# Reading the interface between an antibody Fv and a thioredoxin domain

The target is a thioredoxin domain-containing protein from a viral metagenome, and the binder is an antibody Fv. Residues are numbered sequentially along each chain as shown, not by an antibody scheme.

Target sequence: MPALPLLTELRDRAHFAEVLQKNPGLFIVKFGAEWCGPCKKIEGLVHEWFEQTNEKVQCAVIDVDEAFDVYAFLKSKKMVNGIPAILCYEKGNINYVPNDVVIGADPEQVGAFFTRCLSKVM

Starting binder, heavy and light chains: VH: EVQLVQSGAEVKKPGESLKISCKGSGYSITNDFIGWVRQMPGKGLEWMGIIKVSNGVTRYSPSFQGQVTISADKSISTAYLQWSSLKASDTAMYYCARTDIREGALVLDIWGQGTMVTVSS VL: DIQMTQSPSTLSASVGDRVTITCRASQSIYSFFAWYQQRPGKAPKLLIYKASTLESGVPSRFSGSGSGTEFTLTISSLQPDDFATYYCQHLDFVRPPLTFGQGTKVEIK

Predicted structure:
Amino acid sequence: MPALPLLTELRDRAHFAEVLQKNPGLFIVKFGAEWCGPCKKIEGLVHEWFEQTNEKVQCAVIDVDEAFDVYAFLKSKKMVNGIPAILCYEKGNINYVPNDVVIGADPEQVGAFFTRCLSKVM
Amino acid sequence: EVQLVQSGAEVKKPGESLKISCKGSGYSITNDFIGWVRQMPGKGLEWMGIIKVSNGVTRYSPSFQGQVTISADKSISTAYLQWSSLKASDTAMYYCARTDIREGALVLDIWGQGTMVTVSS
Amino acid sequence: DIQMTQSPSTLSASVGDRVTITCRASQSIYSFFAWYQQRPGKAPKLLIYKASTLESGVPSRFSGSGSGTEFTLTISSLQPDDFATYYCQHLDFVRPPLTFGQGTKVEIK
């Protein structure tokens, strides 16, 4: 169980901004969808990482079909260009530009991304 | 020169407590991950867990969860491994190692000289 | 947990021999993998990280290869200082513990 409750909803950009403002250390958000075949390749790896986080890490698992405003905004700003996408925001970063990102379902790249996140908060 | 220097050998009785140390020499370990590795006599290496010195966050191998405490004092650039009640089966060599992250990959690149812990009645 | 299995457990070799040690992971660990050397009475020493990258100061006779579940350490021409025990380790931090193989002892023939 992650130390902080997993967020499953980012209602709109105001809510996204609020989450960034309240960031306890890192905010890590995964964008995916149930219809996304490649997302399934990394689902277990992402779950294992999120289960191990402490109170300095706020995690979110977001279905793009249920968070269209936030995802479309980030896509329009070229922060993401597909799913799965996992973004890392450091405490104090209230900008939509993430500190780190991994896009796609390459488990090695996702694993390396989480290792970099570990160095930021752990 | 960057080194990890561990505290000296210990001879203890079952039931006694113990805290051994791993200190950075020639640099500060404050921003490092320090891992602990056990080697029982004549046996291989066992990963026990890891700590980020700057904030004290730990992760344990399930085999060692609840058996030992890993801690750090960043003000003196030191990581610790601690038992509240030693058993004879804790007799082993204990190494600390810096776990560096290079391009997203882990590396245990600097090892302490080891601390021999002998637990016998 | 991810199991790391080395083979052989012990091998006898002469100076100048080509030595090959293998390590198998029970699940894919991609390239999150390292090799260590431990001489008798000494701390382990990193030889190779990220499966195939030679650590600074390690002689070029050492090489590593593999990815996924099967990895190989090769010593192209064994030297006297190479009689030691070698350990593999998985380093995929997403899936702790970061287990070691059981070791391969390289002994003089």
């Amino acid at each position: 169980m992650p130390a902080l409750p997993l967020l499953t909803e980012l209602r709109d950009r105001a809510h996204f901004a609020e989450v960034l403002q309240k960031n306890p250390g890192l905010f890590i958000v995964k964008f995916g969808a149930e219809w996304c075949g490649p997302c399934k390749k990394i689902e277990g790896l992402v779950h294992e990482w999120f289960e191990q986080t402490n109170e300095k890490v706020q995690c979110a698992v977001i279905d793009v079909d249920e968070a269209f405003d936030v995802y479309a905004f980030l896509k329009s700003k070229k922060m993401v260009n597909g799913i799965p996408a996992i973004l890392c925001y450091e405490k104090g970063n209230i900008n939509y530009v993430p500190n780190d990102v991994v896009i796609g379902a390459d488990p090695e790249q996702v694993g390396a991304f989480f290792t970099r996140c570990l160095s930021k908060v752990m | 020169e960057v080194q990890l220097v561990q505290s000296g050998a210990e001879v203890k009785k079952p039931g006694e407590s113990l805290k051994i140390s791993c200190k950075g020499s020639g640099y500060s370990i404050t921003n490092d991950f320090i891992g602990w590795v056990r080697q029982m006599p004549g046996k291989g290496l066992e990963w026990m867990g890891i700590i980020k010195v700057s904030n004290g966050v730990t992760r344990y191998s399930p085999s060692f969860q609840g058996q030992v405490t890993i801690s750090a004092d960043k003000s003196i650039s030191t990581a610790y491994l601690q038992w509240s009640s030693l058993k004879a089966s804790d007799t082993a060599m204990y190494y600390c190692a810096r776990t560096d992250i290079r391009e997203g990959a882990l590396v245990l690149d600097i090892w302490g000289q080891g601390t021999m812990v002998t637990v016998s009645s | 947990d991810i199991q790391m299995t080395q083979s052989p457990s012990t091998l006898s070799a002469s100076v100048g021999d080509r030595v090959t040690i293998t390590c198998r992971a029970s699940q894919s660990i991609y390239s999150f993998f390292a090799w260590y050397q431990q001489r008798p009475g000494k701390a382990p020493k990193l030889l190779i990280y990220k499966a195939s990258t030679l650590e600074s100061g390690v002689p070029s006779r050492f090489s590593g290869s593999g990815s996924g579940t099967e990895f190989t350490l090769t010593i192209s021409s064994l030297q006297p200082d190479d009689f030691a025990t070698y350990y593999c380790q998985h380093l995929d931090f997403v899936r702790p513990p970061l287990t070691f193989g059981q070791g391969t002892k390289v002994e003089i023939k």

Every structure here, and every verdict on which version binds better, is computed from predicted models; none of it is measured.

## CDR-H1 and CDR-H2 around M122

The starting design is the first template, the version against which a variant is compared. Its heavy-chain F33, in CDR-H1, packs against target S119 and M122, the target's last residue. Explain how heavy-chain F33M changes predicted binding.

It boosts it, by a large margin in the model. M33 still packs on M122 but loses S119, and heavy-chain I101 also lets go of S119. Methionine keeps the site hydrophobic, which suits M122, but the listed contacts don't explain so large a gain. F33M joins the template.

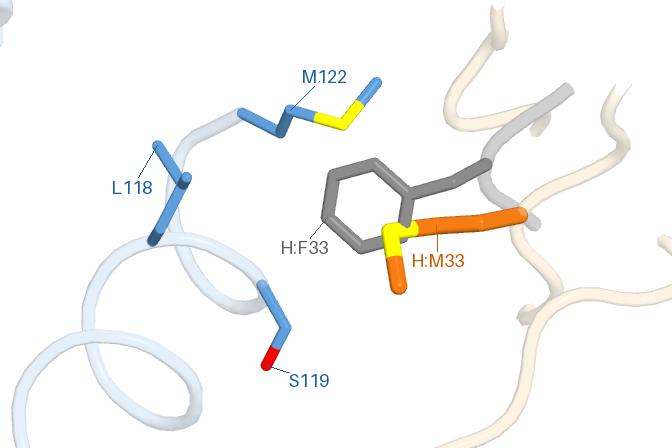
Heavy-chain F33M beside target L118, S119 and M122, with the old side chain in gray, the new one in orange and the target's residues in blue. The close-ups each come from a single predicted structure, whose polar contacts are dashed; the discussion ignores those that don't recur across predictions.

Next come heavy-chain I51L, in CDR-H2, and light-chain P96T, in CDR-L3. I51 only grazes target M122, and P96 has a similarly light touch on target Q52. Gain, loss or no change from I51L/P96T?

No real change is predicted. L51 grazes M122 just as I51 did, while T96 has no lasting contact with the target. Residues that hardly meet the target probably have little to lose, though the pair is tested only together. The template stays as it was.

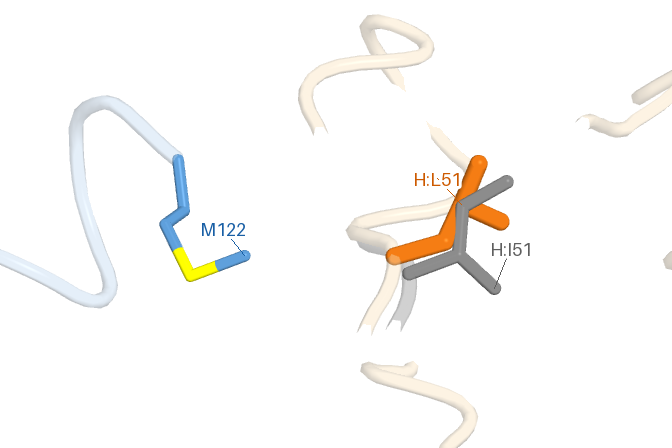
Heavy-chain I51L beside target M122.

Heavy-chain I50, also in CDR-H2, packs on target M122. Light-chain V94, in CDR-L3, packs on target W49, and its backbone hydrogen-bonds to Q52. Would I50G/V94Y leave the binder holding the target any differently from the template?

Yes, far more weakly, according to the prediction. Neither G50 nor Y94 can be placed with confidence, so there are no new contacts to read. Glycine removes a hydrophobic side chain and tyrosine adds a bulky one; either could be the cause, and the variant cannot say which. The template is unchanged.

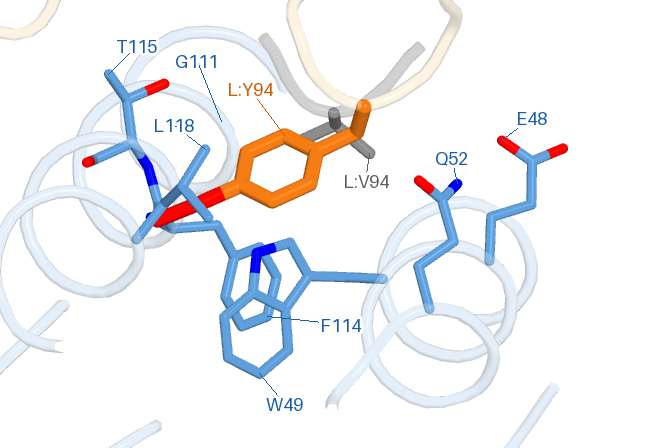
Light-chain V94Y beside target E48, W49, Q52, G111, F114, T115 and L118.

## CDR-L1 near E108

Light-chain S31, in CDR-L1, hydrogen-bonds to target E108. Lysine brings a positive charge toward that acidic residue. Explain what S31K does to predicted binding.

It erodes it. K31 packs on E108, but the hydrogen bond is gone, and the model shows no salt bridge in its place. The likely reason is that a small polar side chain suits this spot better than a long charged one. S31 stays in the template.

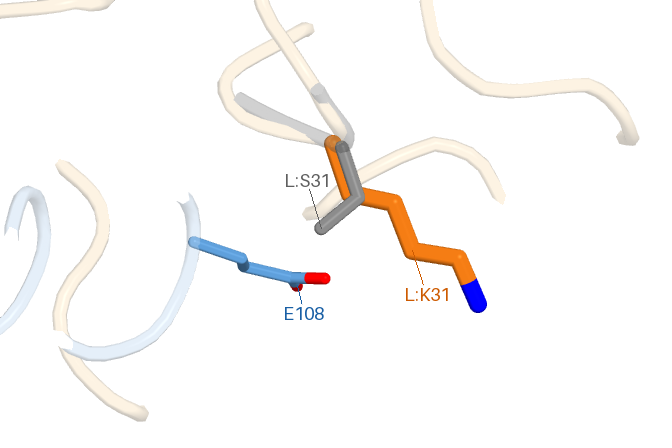
Light-chain S31K beside target E108.

## CDR-L3 between E48 and M122

Heavy-chain N55, in CDR-H2, lies lightly against target V121 and M122. Light-chain F93, in CDR-L3, packs on target T115, L118 and M122. Gain, loss or no change from N55Y/F93I?

Loss, and a large one in the prediction. Y55 gains packing on target K56, K120 and V121 and a side-chain hydrogen bond to the backbone of K120. I93 keeps T115 and L118 but drops M122. The new tyrosine contacts evidently don't rescue the variant; losing the aromatic ring at 93 may matter, but the two edits are not separated. Neither is kept.

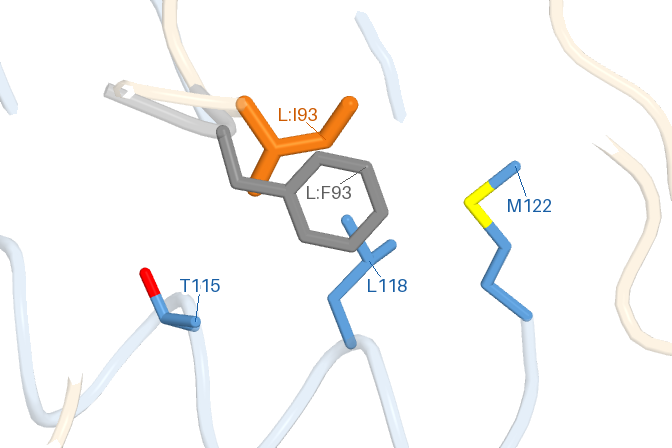
Light-chain F93I beside target T115, L118 and M122.

Light-chain R95, in CDR-L3, packs on target E48. Would R95K leave the binder holding the target any differently from the template?

No, the prediction is essentially the same. K95 packs on E48 too. Both side chains are long and positively charged, which probably explains why an acidic neighbor accepts either. The template keeps R95.

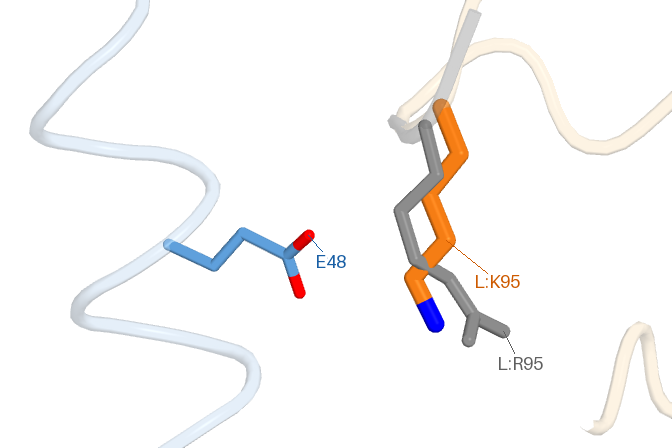
Light-chain R95K beside target E48.

Three edits now arrive together. Heavy-chain G104, in CDR-H3, brushes target A112 and T115; light-chain K50, in CDR-L2, brushes E108; and light-chain F93 packs on T115, L118 and M122. Explain how G104V/K50N/F93T changes predicted binding.

It erodes it badly. V104 packs on A112, N50 has no lasting contact, and T93 hydrogen-bonds to T115 and packs on L118 but leaves M122. Light-chain V94 gains F114, while heavy-chain R59 loses its hydrogen bond to Q52. Threonine is smaller and more polar than phenylalanine, a plausible handicap on this largely hydrophobic patch, but the blame cannot be divided. The template stands.

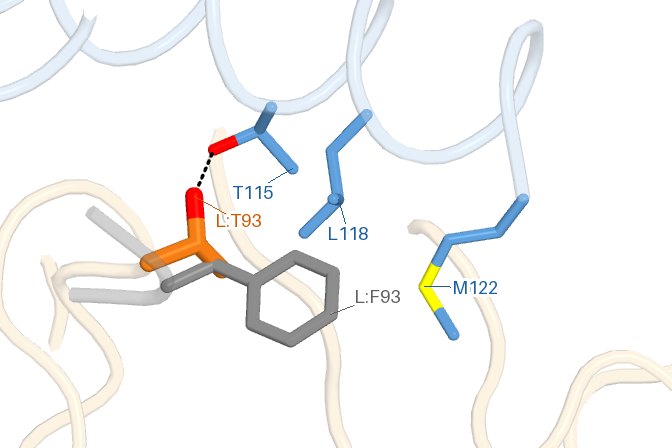
Light-chain F93T beside target T115, L118 and M122.

Light-chain V94 returns, packing on target W49 with its backbone bonded to Q52. It is paired with light-chain L98, also in CDR-L3, which has no steady contact with the target. Gain, loss or no change from V94G/L98F?

Gain, a plain one in the prediction. G94 keeps the backbone hydrogen bond to Q52, and F98 still touches nothing steadily. Neighboring F93 now also packs on W49 and S119, although R59 loses its bond to Q52 and R95 its packing on E48. Perhaps the wider aromatic contact of F93 makes up for the valine, but the share of each edit is unknown. Both enter the template.

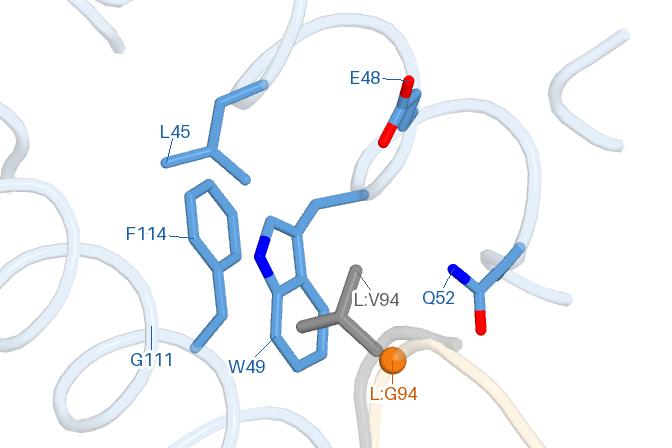
Light-chain V94G beside target L45, E48, W49, Q52, G111 and F114.

## CDR-H3 and CDR-L1 across the helices

Heavy-chain T58, in CDR-H2, skims target M122, and heavy-chain L106, in CDR-H3, skims T115. Light-chain Y30, in CDR-L1, packs firmly on P107 and E108. Would T58K/L106R/Y30S leave the binder holding the target any differently from the template?

Yes, far more weakly, as predicted. None of the three new residues is placed reliably, so their contacts cannot be read. Two added positive charges and the loss of an aromatic ring are all plausible causes, and nothing here separates them. The template is unchanged.

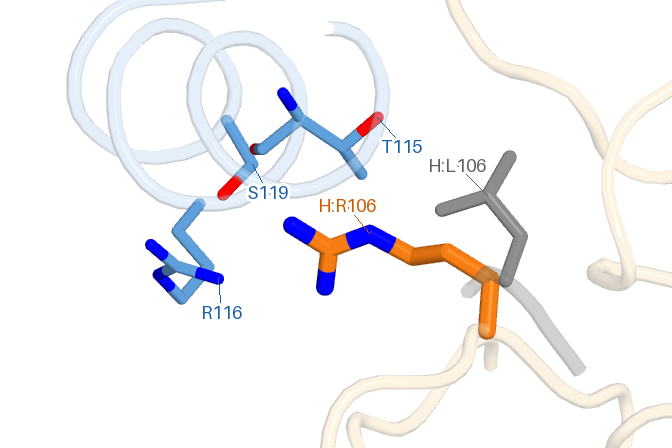
Heavy-chain L106R beside target T115, R116 and S119, with the variant laid onto the earlier design's pose.

Heavy-chain G104 lightly touches target A112, T115 and R116, while light-chain Y30 packs on P107 and E108. Explain how G104F/Y30R changes predicted binding.

It erodes it severely, and the modelled binder sits on the target in a different pose. There, F104 packs on W49, Q52, T53 and L118. R30 packs on Q52 and hydrogen-bonds to the backbone of M1, E51 and T53. A fuller set of contacts does not guarantee a better prediction. The large side chain at 104 may not fit the original arrangement, but the edits come as a pair. Neither is carried forward.

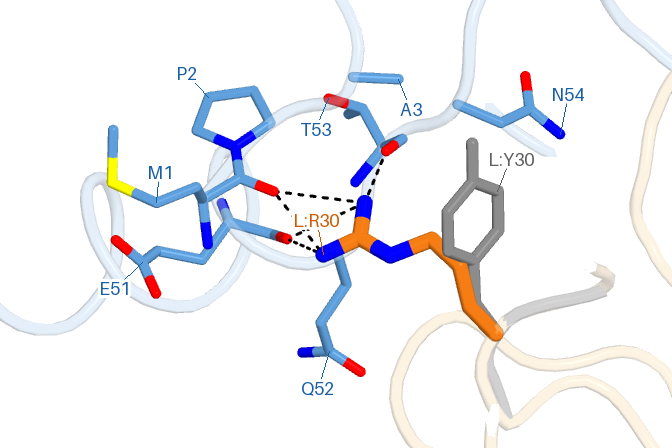
Light-chain Y30R beside target M1, P2, A3, E51, Q52, T53 and N54, with the old binder laid onto the new pose.

Light-chain F32, in CDR-L1, packs on target E108 and G111, and light-chain P96 grazes Q52. Gain, loss or no change from F32L/P96I?

Loss, by the model's estimate. Neither L32 nor I96 holds a steady contact. S31 also loses its hydrogen bond to E108, while heavy-chain R59 regains one to Q52. Leucine is hydrophobic but lacks the flat aromatic ring, which may be what the E108–G111 surface favors; P96I could still contribute. The template keeps F32 and P96.

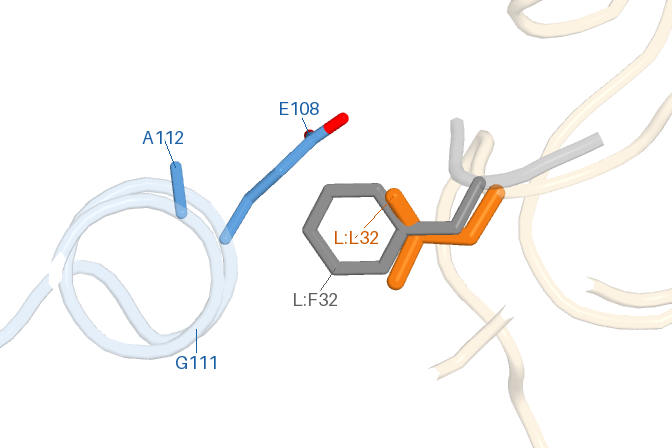
Light-chain F32L beside target E108, G111 and A112.

## CDR-H2 against the C-terminal end

Heavy-chain V57, in CDR-H2, packs on target M122, and heavy-chain E103, in CDR-H3, only grazes A112. Would V57T/E103T leave the binder holding the target any differently from the template?

No, essentially no differently in the prediction. T57 still packs on M122, and T103 still grazes A112. Threonine is close to valine in size, which probably helps to preserve the first contact. The template stays put.

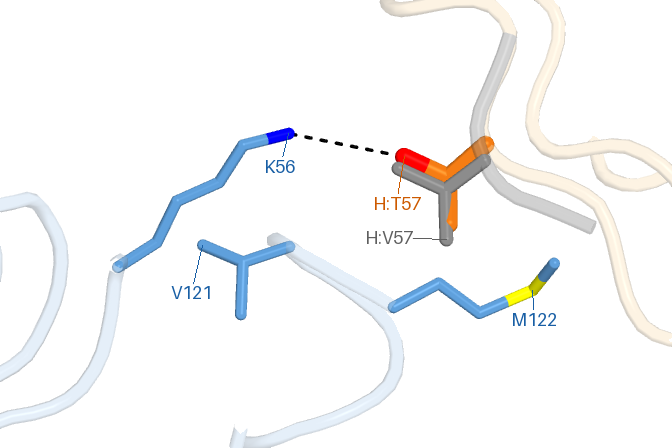
Heavy-chain V57T beside target K56, V121 and M122.

Heavy-chain K52, in CDR-H2, packs on target M122, and its side chain hydrogen-bonds to the backbone of S119. Explain how K52Y changes predicted binding.

It erodes it, by a wide margin in the model. Y52 has no reliable placement, so no replacement contact can be claimed. Tyrosine lacks lysine's long, charged chain, and the likely cost is the bond to S119. With only one edit made, the predicted loss does belong to this position. K52 remains.

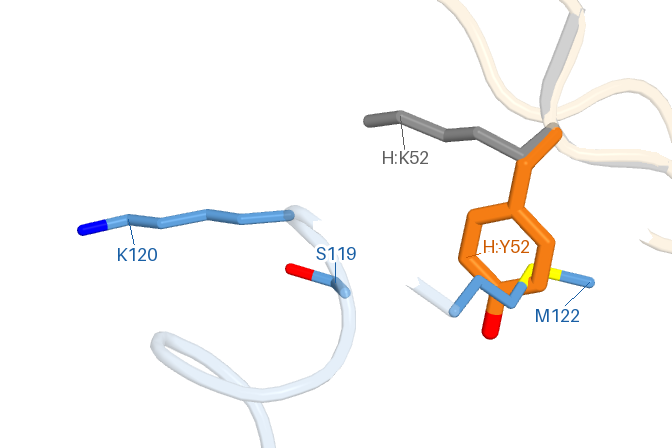
Heavy-chain K52Y beside target S119, K120 and M122, with the variant laid onto the earlier design's pose.

## CDR-L3 along W49 and Q52, with its neighbors

Heavy-chain L108, in CDR-H3, has no steady contact with the target. In CDR-L3, light-chain D92 just reaches target W49, and P96 grazes Q52. Gain, loss or no change from L108I/D92Y/P96T?

Gain, clearly, in the prediction. Y92 packs on W49 and hydrogen-bonds to it, while I108 and T96 make no steady contact. Elsewhere, heavy-chain R59 bonds to the backbone of Q52, and light-chain R95 forms a salt bridge with E48. Swapping an acidic side chain for an aromatic one beside tryptophan is the likeliest source, though no variant isolates it. All three edits join the template.

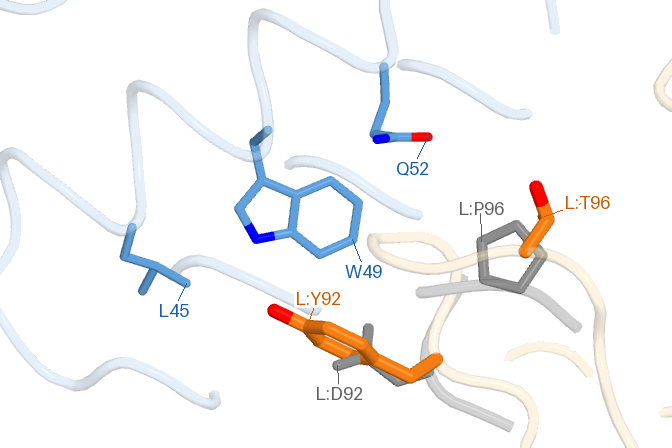
Light-chain D92Y and P96T beside target L45, W49 and Q52.

Heavy-chain V57 packs on target M122, and light-chain Y30 packs on P107 and E108. Would V57A/Y30F leave the binder holding the target any differently from the template?

Yes, more weakly, the model suggests. A57 and F30 keep those same partners, so the cost shows up elsewhere: R59 loses its bond to the backbone of Q52, I101 its packing on T115, and F32 its packing on E108. Alanine is smaller than valine, and phenylalanine lacks tyrosine's hydroxyl; either could matter. Neither is kept.

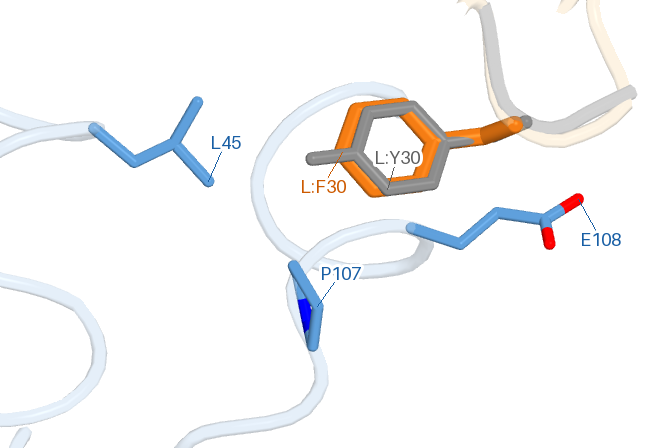
Light-chain Y30F beside target L45, P107 and E108.

Light-chain G94 has no side chain to offer, but its backbone hydrogen-bonds to target Q52. Explain how G94I changes predicted binding.

It leaves it about as it is. I94 packs on E48, W49 and Q52, but the backbone bond is no longer seen, Y92 loses its hydrogen bond to W49, and I101 loses T115. New hydrophobic packing probably offsets those losses. The template keeps G94.

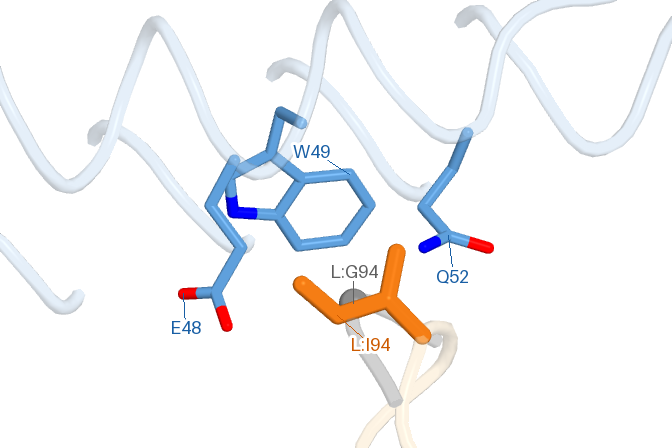
Light-chain G94I beside target E48, W49 and Q52.

## The assembled interface

The best design overall carries heavy-chain F33M/L108I and light-chain D92Y/V94G/P96T/L98F, and is predicted to bind far more strongly than the starting design.

Best binder, heavy and light chains: VH: EVQLVQSGAEVKKPGESLKISCKGSGYSITNDMIGWVRQMPGKGLEWMGIIKVSNGVTRYSPSFQGQVTISADKSISTAYLQWSSLKASDTAMYYCARTDIREGALVIDIWGQGTMVTVSS VL: DIQMTQSPSTLSASVGDRVTITCRASQSIYSFFAWYQQRPGKAPKLLIYKASTLESGVPSRFSGSGSGTEFTLTISSLQPDDFATYYCQHLYFGRTPFTFGQGTKVEIK

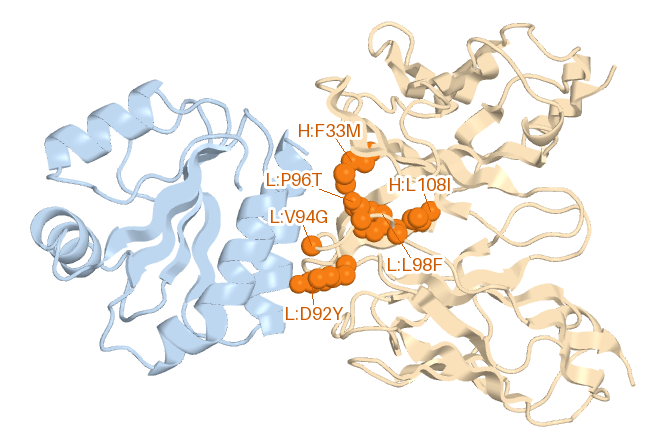
The whole final complex, with the target in pale blue, the binder in pale orange and the side chains that differ from the start as orange spheres.

## What this target wants from a binder

The predictions favor a hydrophobic heavy-chain cradle around target M122, with methionine at 33 clearly preferred to phenylalanine. Isoleucine at 50 and valine at 57 belong to it, though threonine at 57 looks tolerable. Lysine at 52 should stay, reaching the backbone of S119.

On the light chain, they favor a small polar serine at 31 facing E108, and aromatic residues at 30, 32 and 93, though each of those three was changed only alongside other edits. Tyrosine at 92 looks well suited to W49, with the same caution. Position 95 wants a long positive side chain near E48. Position 94 accepts glycine or isoleucine, while tyrosine there appears only in a variant that fares badly.

What to avoid, as far as the models show, is lysine at light-chain 31 and tyrosine at heavy-chain 52. Bulk at heavy-chain G104 is a more tentative warning, since both larger residues came with other edits. Positions with little or no target contact, such as heavy-chain 51 and light-chain 96, seem to offer less to gain or lose.